The target, an acylphosphatase from Planctomycetota: MTPTNAELIFHGRVQGVGFRATARDHARGVGLRGWVRNEADGTVRLVAQGPSEAVDCLRGLLESSFGAKITLVEQQTAFPVEEFSGFRILRG

The starting antibody Fv: VH: EVQLQQSGAELVKAGASVKLSCPASGLSFTDSSLHWVKQRPEQGLEWIGRIFPFNGVTKFDPKFQGKATITADTSSNTAYLQLSSLTSEDTAVYYCARDSDDDIEYWGQGTTLTVSS VL: DIQMTQSSSSFSVSLGDRVTITCKATEDIENDLAWYQQKPGSAPRLLISGAKILQTGVPSRFSGSGSGKDYTLSITSLQTEDVATYYCQQSEDYPYTFGGGTKLEIK

The site spanned helical residues (R20, A21, T22, R24, D25, R28, S65, F66), strand residues (N38, R88, I89) and loops (R13, Q15 to G18, K69, S85, R91). Antibody residues carry a VH or VL label, numbered sequentially along each chain; unlabelled residues are the target's. All structures and binding changes were computed, not measured. The starting design could not be placed reliably on the target.

## VH S32D and VL I29L

With VH S32D/VL I29L, in CDR-H1 and CDR-L1, predicted binding was reduced. Neither this candidate nor its parent had a dependable pose, so no contacts explained the decline. The start remained the best design so far.

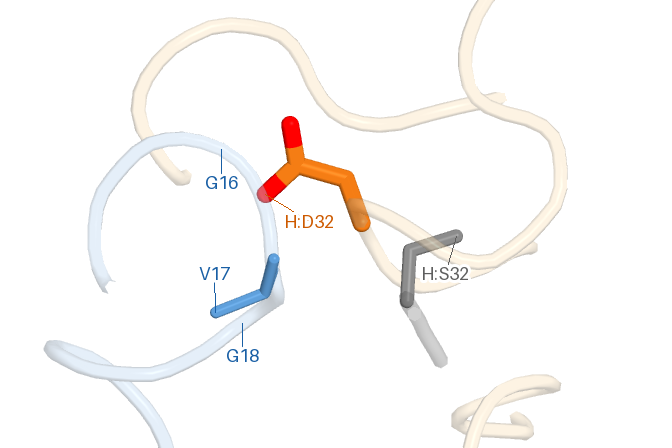
VH S32D near G16, V17 and G18, with the old side chain gray, the new one orange and target residues blue. The close-ups each come from a single predicted structure, whose polar contacts are dashed; the text follows the consensus of the predictions, so the two can differ.

## VL S91D

VL S91D, in CDR-L3, was predicted to be highly advantageous and was kept. A defined complex emerged, in which the aspartate formed a salt bridge with R91 and its backbone hydrogen-bonded to R24. A negative charge among these arginines probably helped anchor the antibody.

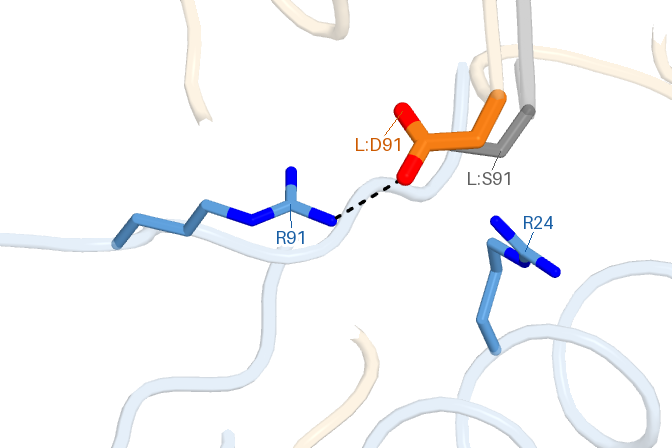
VL S91D with R24 and R91.

## VH D102W

The candidate carrying VH D102W, in CDR-H3, was predicted to bind far more weakly. The aspartate had paired with R20, rested against R20 and I89, and made a backbone hydrogen bond to R91. Tryptophan replaced that charge with bulk, either of which could explain why the pose became uncertain.

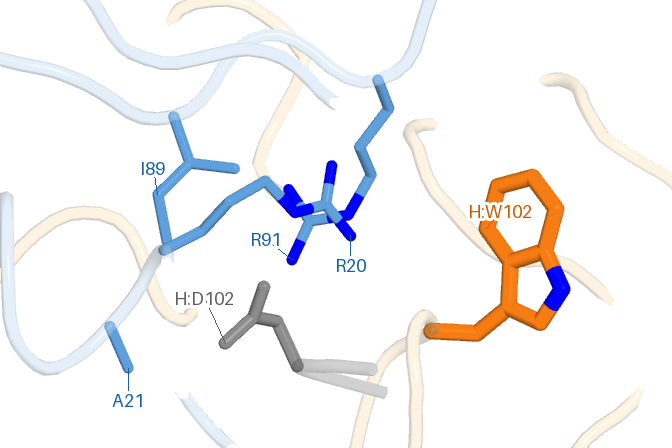
VH D102W overlaid on the earlier pose, with R20, A21, I89 and R91.

## VH T30E and VL G50Q

VH T30E/VL G50Q, in CDR-H1 and CDR-L2, was predicted to be damaging. The glutamate traded a faint contact with K69 for a salt bridge to R13, and the glutamine lay more fully against R91. Despite further gains elsewhere, VH D31 lost its bridge to K69 and VH D101 its packing on G16, possibly the greater cost.

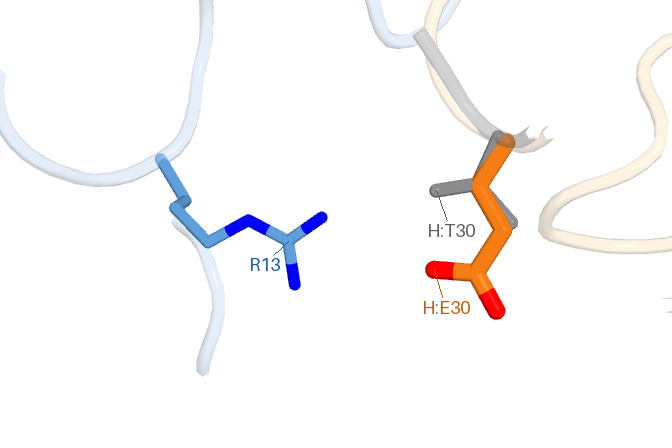
VH T30E with R13, the old binder overlaid on the new pose.

## VH S32G and VL E92D

Predicted binding was greatly improved by VH S32G/VL E92D, and both were carried forward. The CDR-H1 glycine only grazed V17 and G18, as serine had. In CDR-L3, the shorter acid kept a backbone hydrogen bond to R28 but lost the salt bridge, while VH D31 lost a backbone bond to V17. These contacts did not explain the gain, and neither mutation was tested alone.

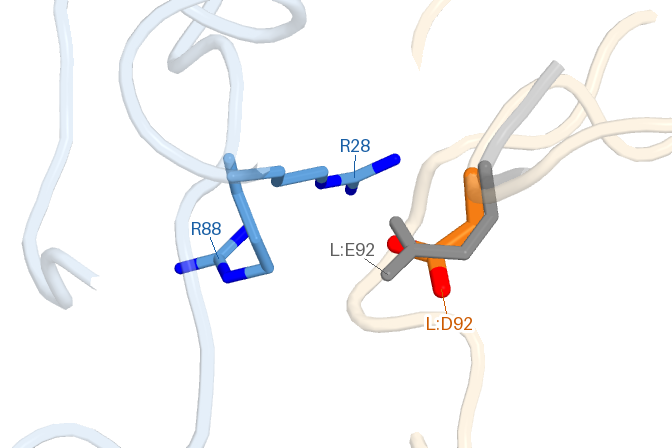
VL E92D with R28 and R88.

## VH K59N

VH K59N, in CDR-H2, was predicted to be severely damaging. The lysine had lain against D25, and with asparagine no reliable pose remained. Its reach or its positive charge near this acidic residue may have mattered.

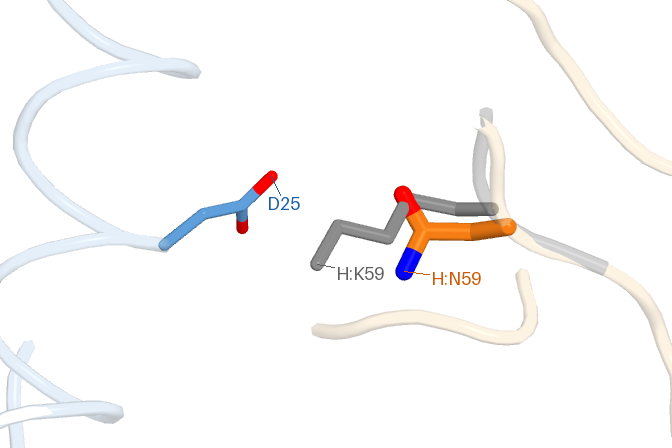
VH K59N overlaid on the earlier pose, with D25.

## VH D31E and VH D103Y

With VH D31E/D103Y, predicted binding fell sharply. The longer CDR-H1 acid retained the bridges to R13 and K69. In CDR-H3, tyrosine exchanged a salt bridge with R91 for a hydrogen bond and packing, and VL I53 lost its contact with that arginine. The missing charge was a plausible cause, though the mutations were not separated.

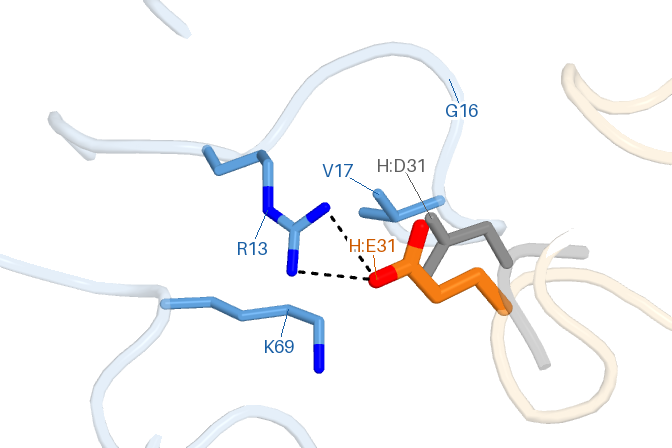
VH D31E with R13, G16, V17 and K69.

## VH F52N and VL Y96I

The VH F52N/VL Y96I candidate was predicted to bind much more weakly and had no trustworthy pose. The CDR-H2 phenylalanine had covered A21, and the CDR-L3 tyrosine had hydrogen-bonded to R24. Asparagine offers little nonpolar surface and isoleucine has no hydroxyl, so either could have been responsible.

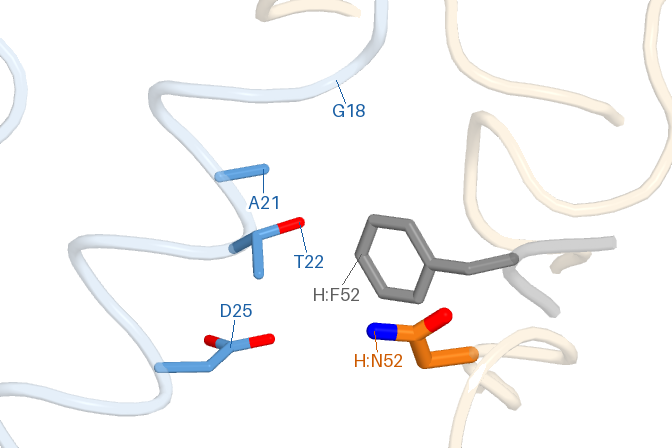
VH F52N with G18, A21, T22 and D25.

## VH R50Y and VH D101L

VH R50Y/D101L greatly reduced predicted binding and left the pose unresolved. The CDR-H2 arginine had sat near the like-charged R24, so replacing it might have eased repulsion. However, the CDR-H3 aspartate had bridged to R20 and hydrogen-bonded to N38 and the G16 backbone. Leucine's side chain can do none of this, making it the likelier, though unproven, cause.

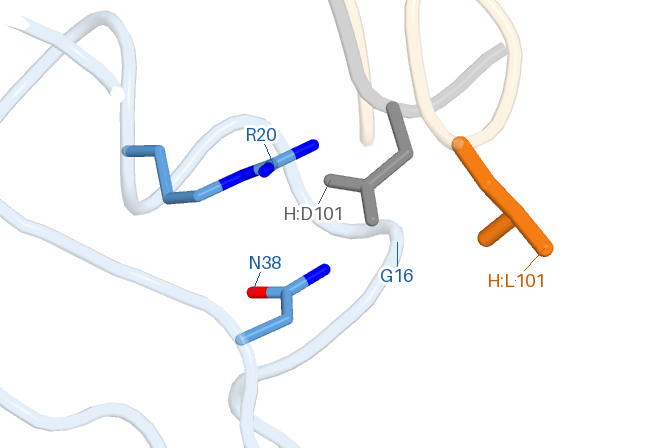
VH D101L overlaid on the earlier pose, with G16, R20 and N38.

## VL E30F

VL E30F, in CDR-L1, was predicted to be advantageous and joined the best design so far. Both residues packed against R88, and the glutamate had formed no salt bridge there. A flat aromatic ring may have made a better partner for the arginine's planar guanidinium group.

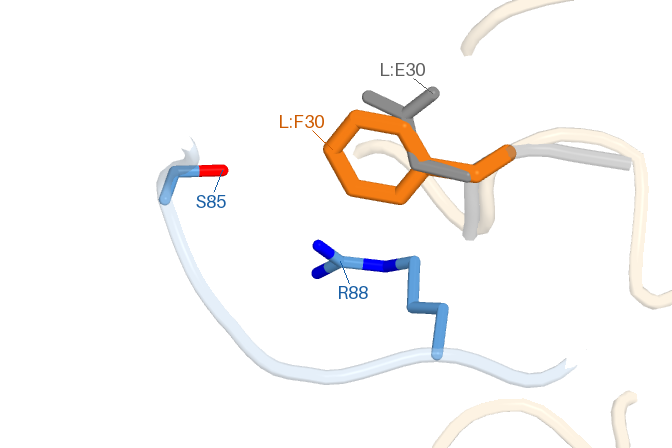
VL E30F with S85 and R88.

## VH F54Y and VL G50Q

Predicted binding was strongly reduced by VH F54Y/VL G50Q. The CDR-H2 tyrosine stayed on F66, adding contact with S65 and a hydrogen bond to T22. The glutamine again lay on R91, while VL I53 lost its contact there. Both candidates containing VL G50Q fared worse, which cast suspicion on it without isolating its effect.

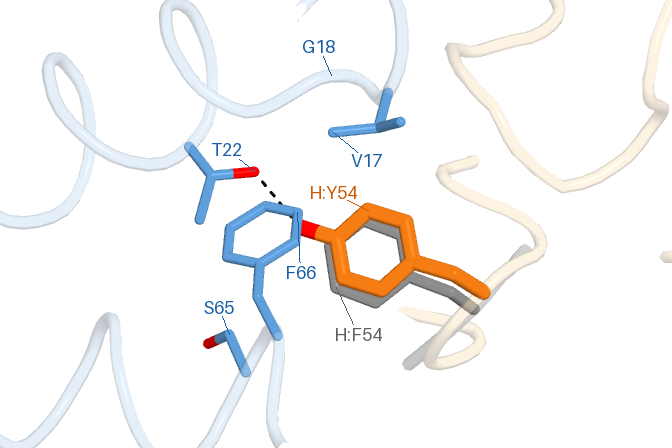
VH F54Y with V17, G18, T22, S65 and F66.

## VH D31N

VH D31N was predicted to be very damaging. The neutral amide lost the bridges to R13 and K69 and merely brushed V17 and G18. The pose shifted, and the contacts of VH F52 with A21 and VL I53 with R91 disappeared. Since asparagine is about the size of aspartate, the charge was probably what mattered.

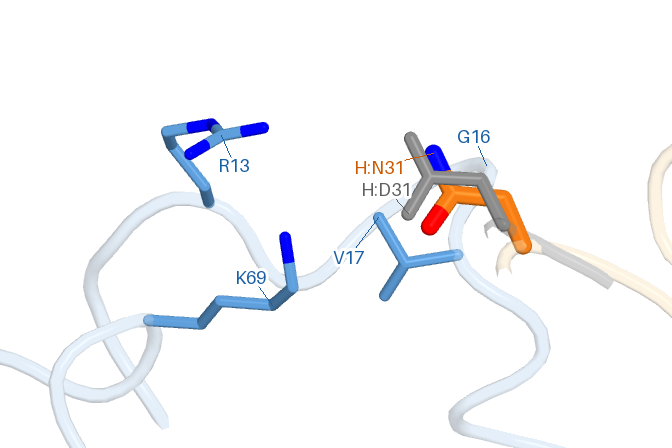
VH D31N with R13, G16, V17 and K69.

## VL F30I

With VL F30I, the antibody was predicted to bind more weakly. Isoleucine still packed against R88, as glutamate and phenylalanine had. Phenylalanine's advantage over both suggested that the ring mattered more than hydrophobicity alone.

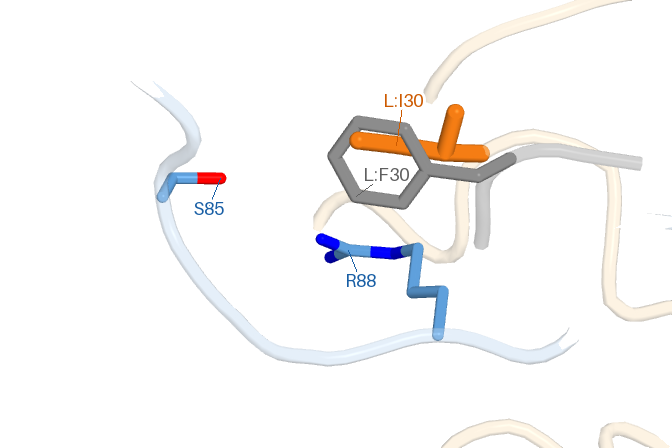
VL F30I with S85 and R88.

## VL D32Y

VL D32Y, in CDR-L1, brought a large drop in predicted binding. Tyrosine gave up the salt bridge to R91 for packing on R88 and I89 and a hydrogen bond to the I89 backbone. VH R50 gained a bridge to D25, but VH D31 lost its bridge to K69 and VH D101 its backbone bond to R20. The new contacts apparently could not offset the losses.

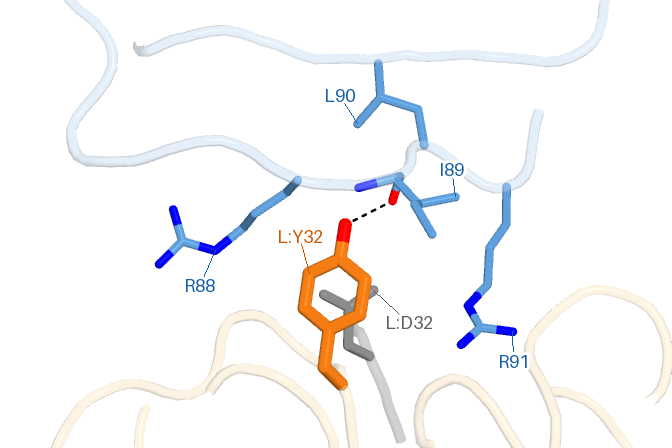
VL D32Y with R88, I89, L90 and R91.

## VL Y94N

VL Y94N, in CDR-L3, was predicted to weaken binding greatly. Tyrosine had hydrogen-bonded to R24 and D25 and packed against D25, whereas asparagine, probably too short, scarcely reached D25. VH R50 gained a bridge to D25, but other contacts went, including VH F52 on A21 and a bridge from VL D92 to R88.

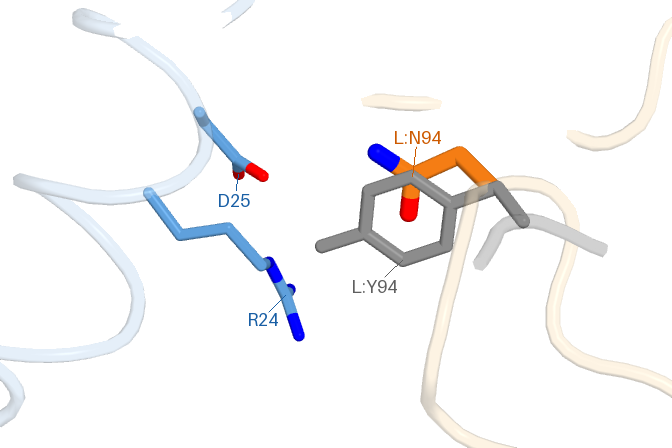
VL Y94N with R24 and D25.

## VH D31L

Predicted binding was much reduced with VH D31L, and the complex could no longer be modelled with confidence. The aspartate had bridged R13 and K69 while resting on V17. As with asparagine, losing the charge was the likely cause, and a nonpolar side chain did not compensate.

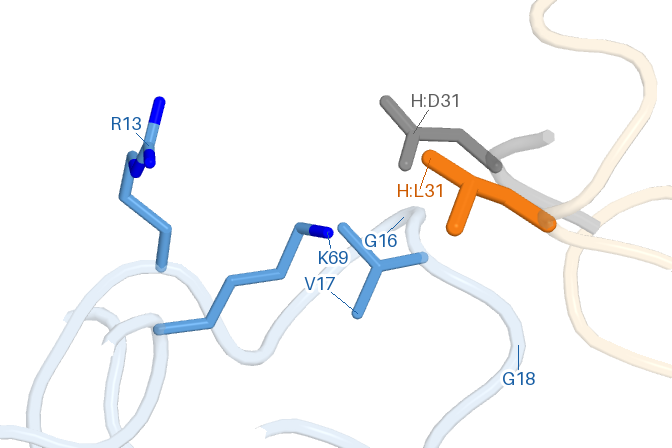
VH D31L with R13, G16, V17, G18 and K69.

## The resulting design

The best design overall carried VH S32G and VL E30F/S91D/E92D. It had a confidently modelled interface and was predicted to bind far more tightly than the start.

Its sequence: VH: EVQLQQSGAELVKAGASVKLSCPASGLSFTDGSLHWVKQRPEQGLEWIGRIFPFNGVTKFDPKFQGKATITADTSSNTAYLQLSSLTSEDTAVYYCARDSDDDIEYWGQGTTLTVSS VL: DIQMTQSSSSFSVSLGDRVTITCKATEDIFNDLAWYQQKPGSAPRLLISGAKILQTGVPSRFSGSGSGKDYTLSITSLQTEDVATYYCQQDDDYPYTFGGGTKLEIK

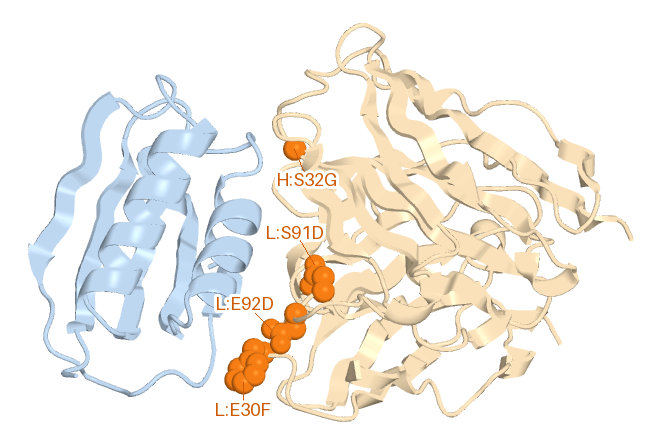
The final complex, with the target pale blue, the binder pale orange and side chains that differ from the start as orange spheres.

## What the target wants

The predictions favored aspartates facing this strongly basic site: VH D31 at R13 and K69, VH D101 and D102 at R20, and VH D103, VL D32 and VL D91 at R91. VL D92 and D93 also paired with R88 and R28, respectively. Single mutations supported VH D31, VH D102, VL D32 and VL D91 most directly.

Elsewhere, the predictions favored an aromatic ring at VL 30 against R88, tyrosine at VL 94 reaching R24 and D25, and lysine at VH 59 beside D25. VH F52 on A21, VH F54 on F66 and VL Y96 at R24 looked worth keeping, although each was changed only in a pair. Glycine at VH 32 was likewise favored only together with VL E92D.

The changes to avoid were replacing salt-bridging aspartates with neutral residues, shortening the contacting aromatics or VH K59, and possibly enlarging VL G50. Extra local contacts were a poor guide, since several candidates gained them, lost others elsewhere and were predicted to bind more weakly.